# Tuning a minibinder against a CdiA toxin domain

The target was a CdiA toxin EC869-like domain-containing protein from Spirochaetia.

Target sequence: MLDEFLGNNTRINQPKIDRWHAGSGEVVSIKSLDPRLKSYQDPANFERRLNRYASLVNGYGGEGRKKYTMIDRADIRNRKLHLVLASGGLNNNQLKVLNSLRYDWAQRGIDLKVSYIYRG

Starting minibinder: SLRELIREFDEAYRAYLKGDADPDEAIDIIPEIYRAGDLETARRVIREKSASDPDFQRRAIEALDRYAASQ

All structures and changes in binding described here were computational predictions, and none was checked by measurement.

## Outside the contact surface

The first variant, R3E+V45A+S50T, left predicted binding essentially unchanged. These binder positions, in helix 1, helix 3 and a loop, made no steady target contact before or after. A backbone hydrogen bond from binder A69 to target R65 disappeared at no apparent cost, and the starting design remained the incumbent.

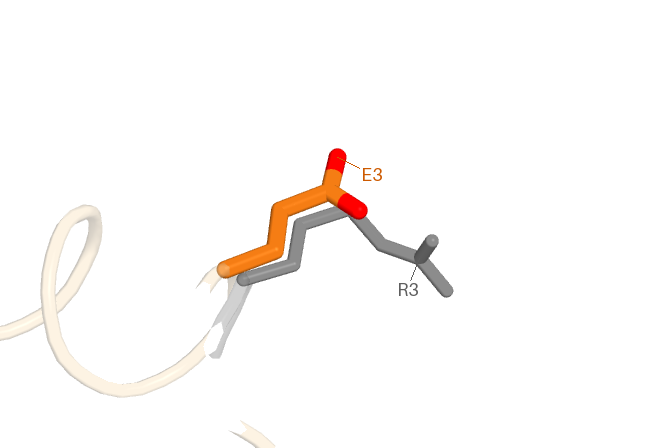
R3E with the old binder laid onto the new pose, the old side chain gray and the new one orange; target residues, blue in close-ups, are too distant to appear here. Each close-up shows one of several predicted models, with close polar atoms joined by dashes; only those that persist from model to model count as bonds in the text.

## Helix 2, the preceding loop and the flanking helices

E8M+D24N+E25R ranked lower. In the incumbent, E8 on helix 1 formed a salt bridge with target R52. On helix 2, D24 made a backbone hydrogen bond to target R49, while E25 lay against R49 and hydrogen-bonded to target Y40. The variant could not be placed reliably, plausibly because it removed three acids and added a positive charge opposite these arginines.

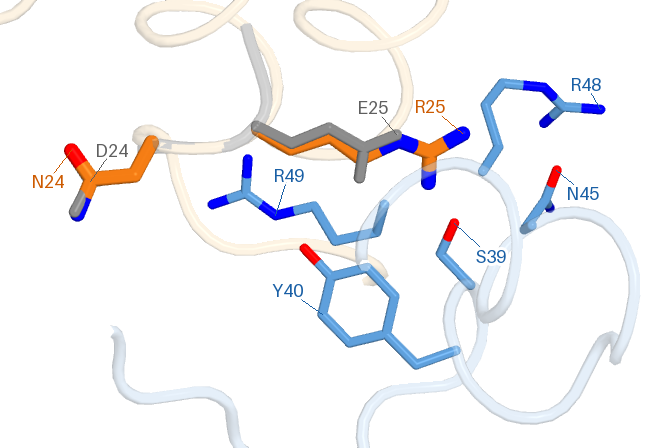
E25R and D24N overlaid on the earlier pose, with target Y40, R48 and R49.

D24E+D28E+S70A also brought a predicted loss. Binder D24 and D28 had both engaged target R49, the latter by a salt bridge, and S70 on helix 4 had rested against target P15. Charge was preserved but no convincing complex emerged, suggesting that side-chain shape mattered too.

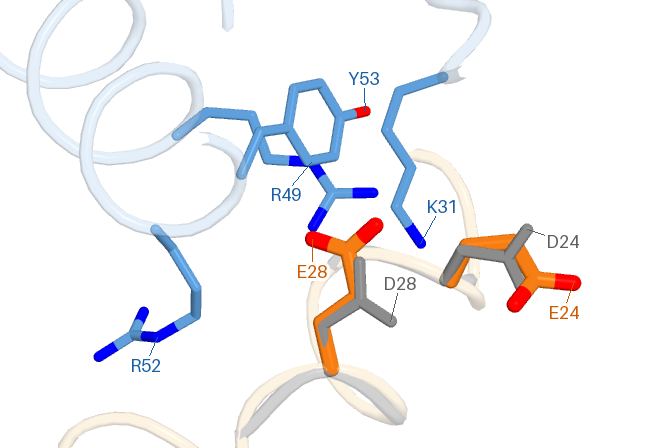
D28E and D24E on the earlier pose, with target K31, R49, R52 and Y53.

Predicted affinity decreased with D20E+E25V+Q71S. The binder's loop residue D20 had lain against target K38 and made a backbone-to-backbone hydrogen bond with S39, while terminal Q71 only grazed target K16. The new placement was uncertain, but valine could not have supplied E25's side-chain hydrogen bond.

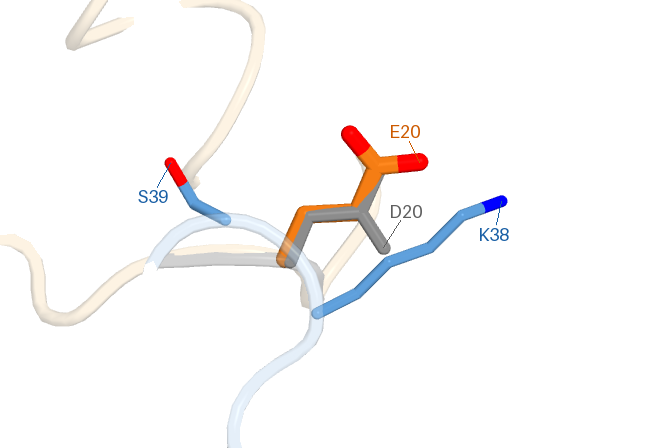
D20E on the earlier pose, beside target K38 and S39.

A21P+D28N+Q71R was less likely to bind, by the model, and had no dependable pose. Binder A21 and Q71 had been marginal contacts. Neutralizing D28 removed the charge behind its salt bridge to target R49, a plausible cause, although proline may also have distorted the loop.

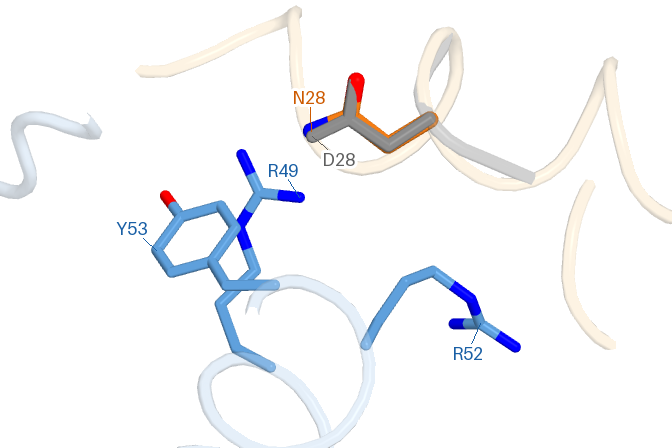
D28N on the earlier pose, with target R49, R52 and Y53.

With D22R+E25S+E32M, predicted binding was reduced. Binder D22 in the loop and E25 had both held target Y40, and E32, further along helix 2, had paired with target R52. No clear arrangement replaced those contacts, consistent with a poorer charge match to a basic surface.

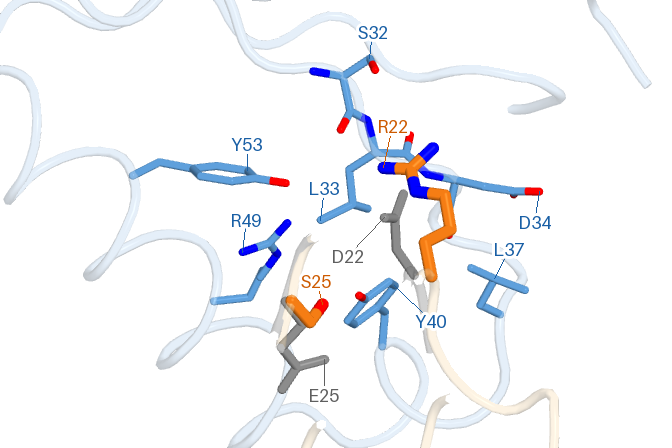
D22R and E25S on the earlier pose, near target L37, Y40 and R49.

L5F+E25D+E32A ranked below the incumbent. It enlarged a helix 1 residue that had brushed target R52, shortened the acid facing target Y40 and removed the one paired with R52. Without a trustworthy pose, these effects could not be separated.

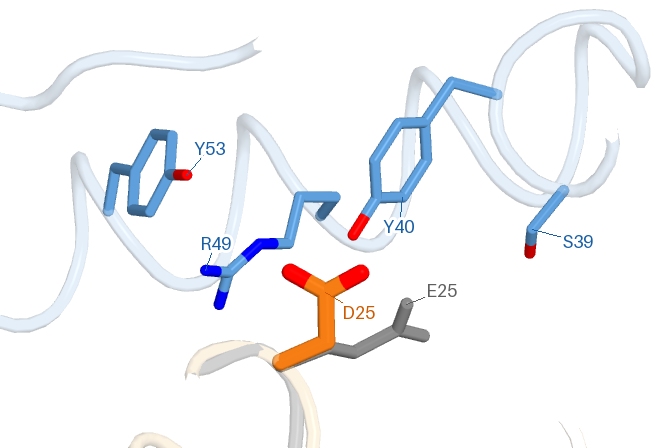
E25D on the earlier pose, with target S39, Y40, R49 and Y53.

L5I+D22H+S70L gave a predicted loss and an uncertain placement. Binder D22 had met target Y40 through packing and a backbone hydrogen bond, and S70 had sat against target P15. Larger side chains may have fitted poorly at either spot.

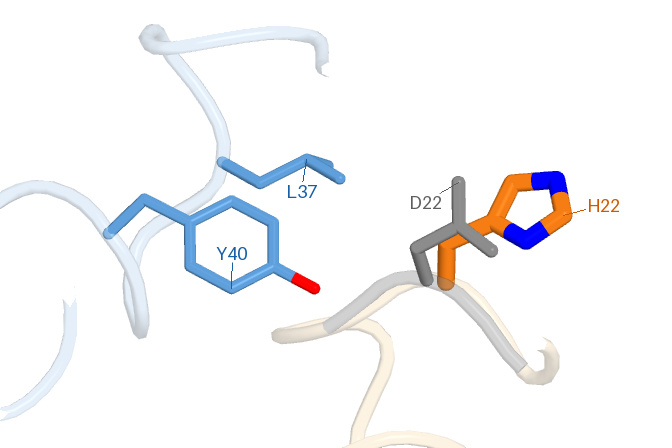
D22H on the earlier pose, beside target L37 and Y40.

For D22L+D24E+E25G, predicted affinity decreased. All three binder positions had contacted target Y40 or R49, and the variant found no well-defined pose. It lost two acids, and glycine may also have loosened the start of helix 2.

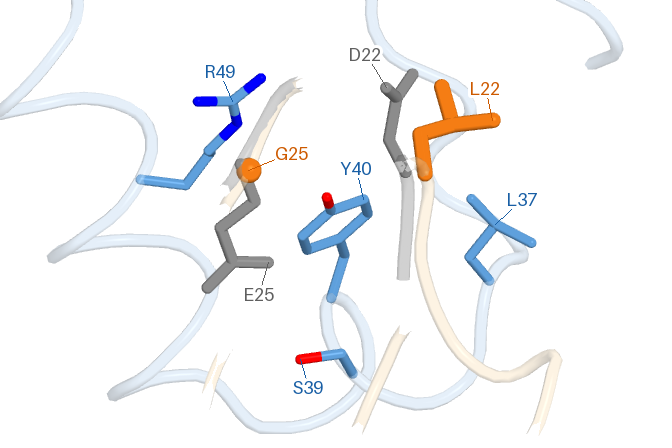
D22L and E25G on the earlier pose, with target L37, S39, Y40 and R49.

L5E+Y67R+A69R ranked lower as well. On helix 4, Y67 had leaned on target K16 and A69 had made a backbone hydrogen bond to target R65. Arginines near those positive residues could have been repelled, though the predicted complex was too uncertain to show it.

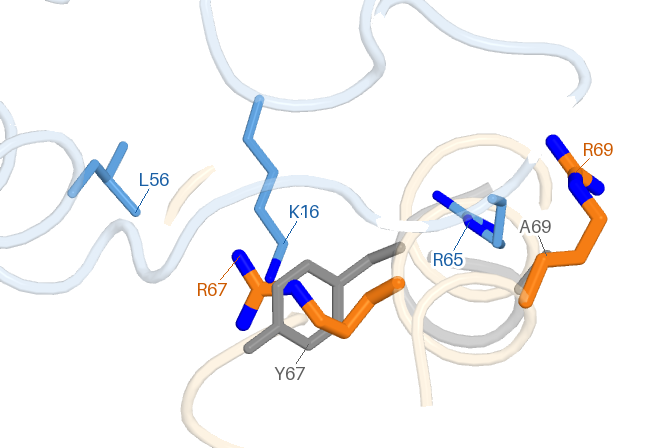
Y67R and A69R on the earlier pose, with target K16, L56 and R65.

E25D+R35M+S50T brought a predicted gain and became the incumbent. The shorter D25 kept the hydrogen bond to target Y40 and the packing against R49, while adding packing against Y40 and a salt bridge with R49. Binder D28 also settled against R49. Binder positions 35 and 50 made no steady contact, so a better-placed carboxylate was the likeliest explanation, although no variant isolated it. E25D had earlier lost alongside L5F and E32A, suggesting that its companions mattered.

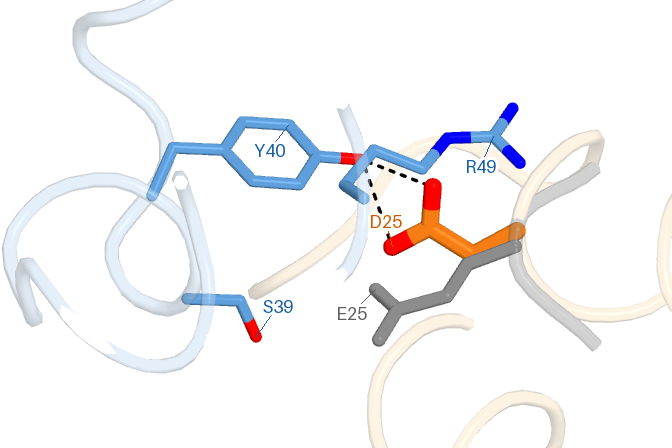
E25D with target S39, Y40 and R49.

Against this new incumbent, D20N+D24S+E32D reduced predicted binding. N20 kept most of the loop's contacts but lost the backbone-to-backbone hydrogen bond with target K38. S24 added a hydrogen bond to target R49, and D32 still paired with target R52, so the contacts explained little of the decline.

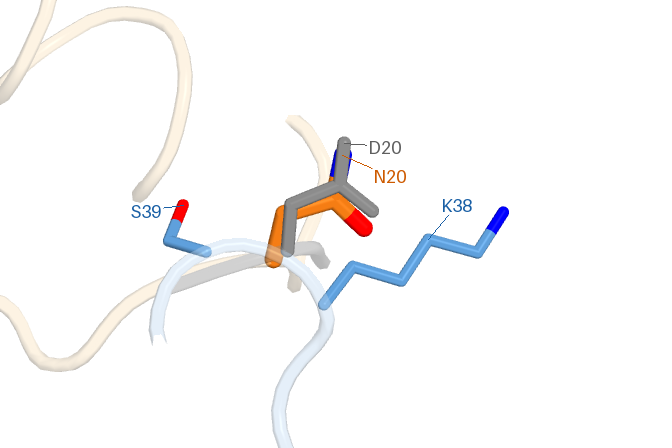
D20N with target K38 and S39.

D24N+E32Y+S70D ranked far lower and could not be positioned with confidence. It removed binder acids beside target R49 and R52 and put a charge where S70 had met the nonpolar ring of target P15. Trading E32's salt bridge for a bulky aromatic was one plausible cause.

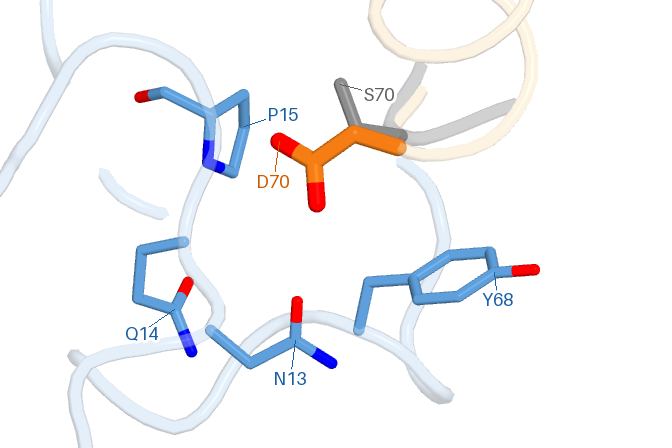
S70D on the earlier pose, with target N13, Q14, P15 and Y68.

## Helices 2 and 4 and the interface rim

D24E+P31L+I61F produced a large predicted gain and was carried forward. P31 had made no steady contact, whereas L31 packed against target K16 and L56. Leucine offered a hydrophobic surface and may also have regularized helix 2 by replacing a proline. The binder shifted, with D22 gaining a hydrogen bond and packing at target Y40 and a salt bridge with R49. Meanwhile E24 only skimmed R49, D28 lost its packing there, and F61 on helix 4 had no steady target contact. P31L was the most visible candidate, but the gain belonged to all three mutations together.

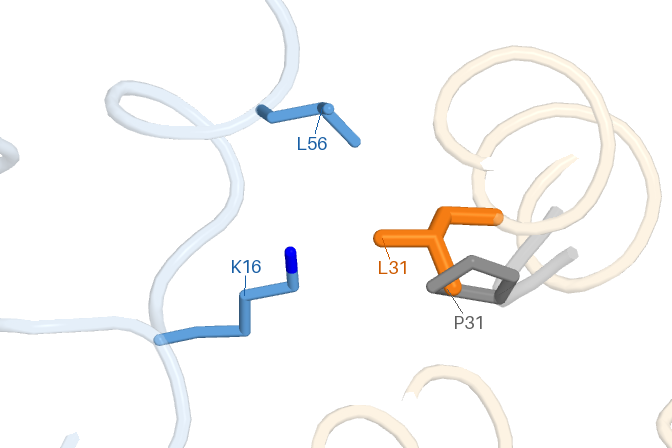
P31L with target K16 and L56.

R3E+E4R+D55E improved predicted binding further and became the incumbent. None of these residues, on helices 1 and 4, steadily touched the target before or after. Elsewhere, binder E24 gained a backbone hydrogen bond to target R49, and Y67 came to rest against target G59 and Y60. The effect was presumably indirect, and the contacts did not reveal its cause.

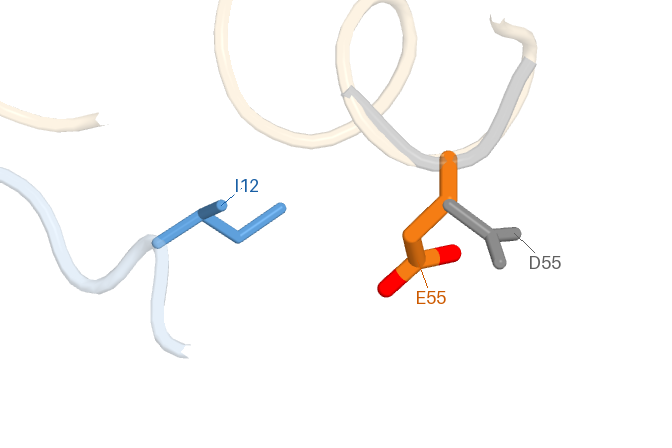
D55E with the old binder laid onto the new pose, near target I12.

Y16G+D20P+A69T was far less likely to bind, by the model, and yielded no reliable complex. Binder D20 had made backbone-to-backbone hydrogen bonds with target K38 and S39. Proline, with its constrained backbone and missing amide hydrogen, could have disrupted that pairing. Y16 had no steady target contact, but glycine may have weakened helix 1, while A69 had only grazed target M70.

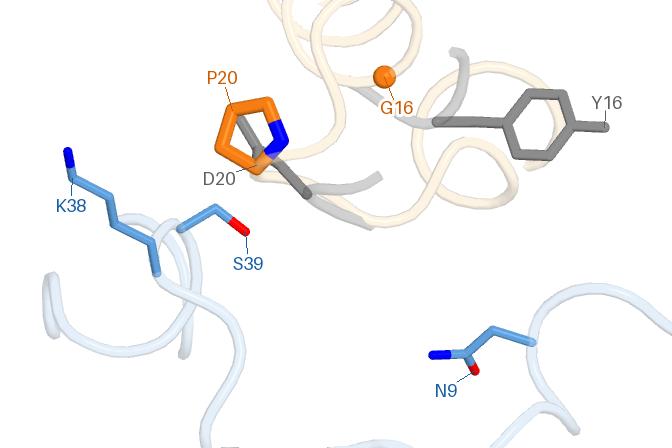
D20P and Y16G with target N9, K38 and S39.

Predicted affinity decreased sharply with A21L+P23D+R66Q. Several contacts appeared: binder L21 against target S39, Q66 against target P15, D25 against target Y40, and a salt bridge from E8 to target R48. Position 23, at the start of helix 2, stayed out of contact. However, binder D20 lost its backbone pairing with target K38. A reshaped loop might have outweighed the additions, though the contacts hardly explained so large a loss.

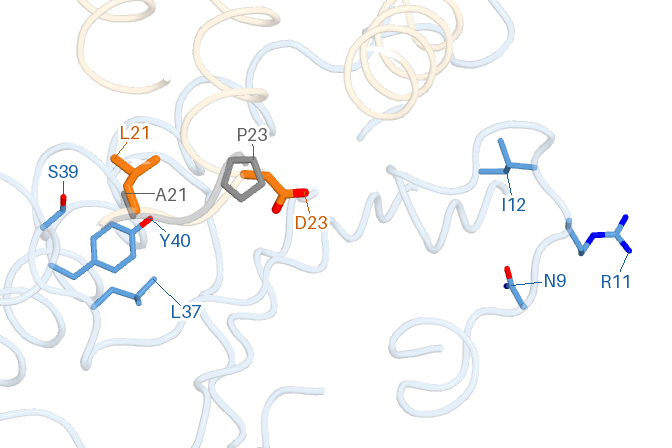
A21L and P23D with target residues including L37, S39 and Y40.

E32D+M35L+E55K also caused a large predicted loss, with no settled pose. In the incumbent, E32 lay along target R52, formed a salt bridge with it and hydrogen-bonded to target S55, while M35 had come to touch target L56. Aspartate and leucine may have lacked the reach for those contacts. The charge reversal at binder position 55, outside the contact surface, could also have contributed.

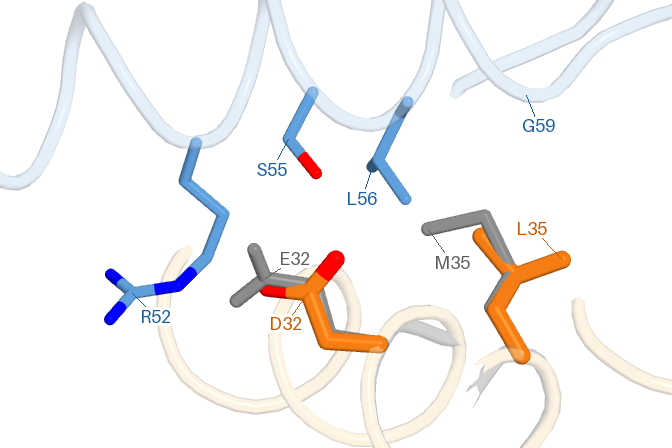
E32D and M35L on the earlier pose, with target R52, S55, L56 and G59.

E55P+R59A+A63V ranked lower than the incumbent. Within helix 4, V63 gained packing against target P15, and A59 gave up a faint contact with target N13. Binder Y67 lost its packing against target L56 and G59, and E24 its backbone hydrogen bond to target R49. Proline may have disturbed the helix, but it was never tested alone.

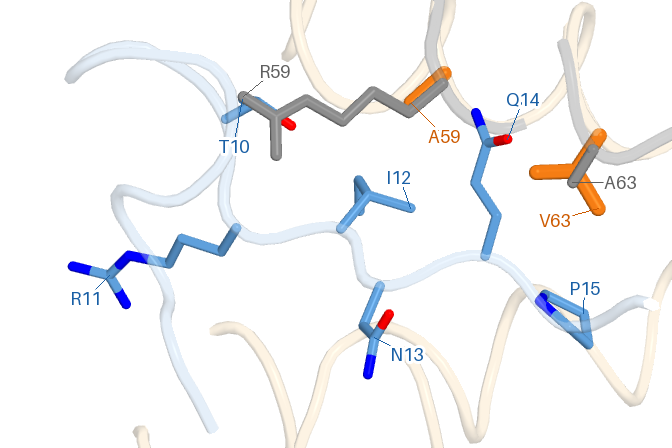
R59A and A63V with the target stretch from T10 to P15.

## The whole interface

The best design combined E25D+R35M+S50T, D24E+P31L+I61F and R3E+E4R+D55E. It ranked far higher than the start, and its interface was predicted with confidence.

Final sequence: SLERLIREFDEAYRAYLKGDADPEDAIDIILEIYMAGDLETARRVIREKTASDPEFQRRAFEALDRYAASQ

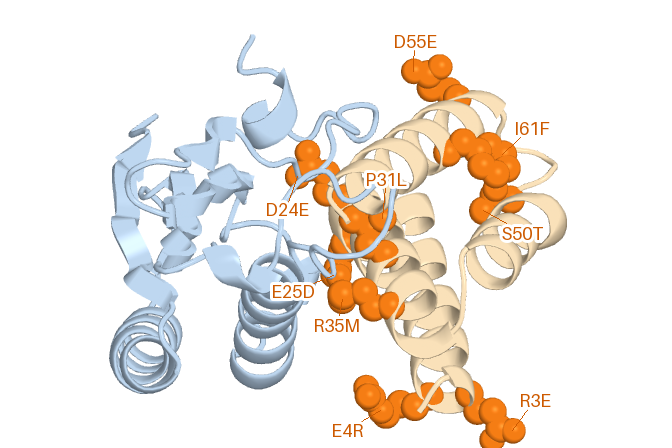
The final complex, with the target pale blue, the binder pale orange and side chains that differ from the start shown as orange spheres.

The predictions favored an acidic face on helix 2 opposite the target's basic residues. Binder D25 paired with target R49 and R52, D28 with target K31 and R49, and E32 with R52, which also met binder E8 and I29. Length appeared to matter along with charge: the best design had a short acid at 25 and a long one at 32. Every variant that replaced D28 or E32 ranked lower, though always with other mutations present.

Beside these charges, the favored design covered target L56 with hydrophobic side chains, namely binder L31, M35 and the aromatic Y67, which also reached target G59 and Y60. In the loop before helix 2, the predictions favored keeping the small residues, with D20 paired to the backbone of target K38 and S39, and D22 against target Y40.

The changes to avoid, by these predictions, were stripping acids from the contact face, adding positive charge opposite the target's arginines and lysines, and putting proline or bulky side chains at binder positions 20 to 22.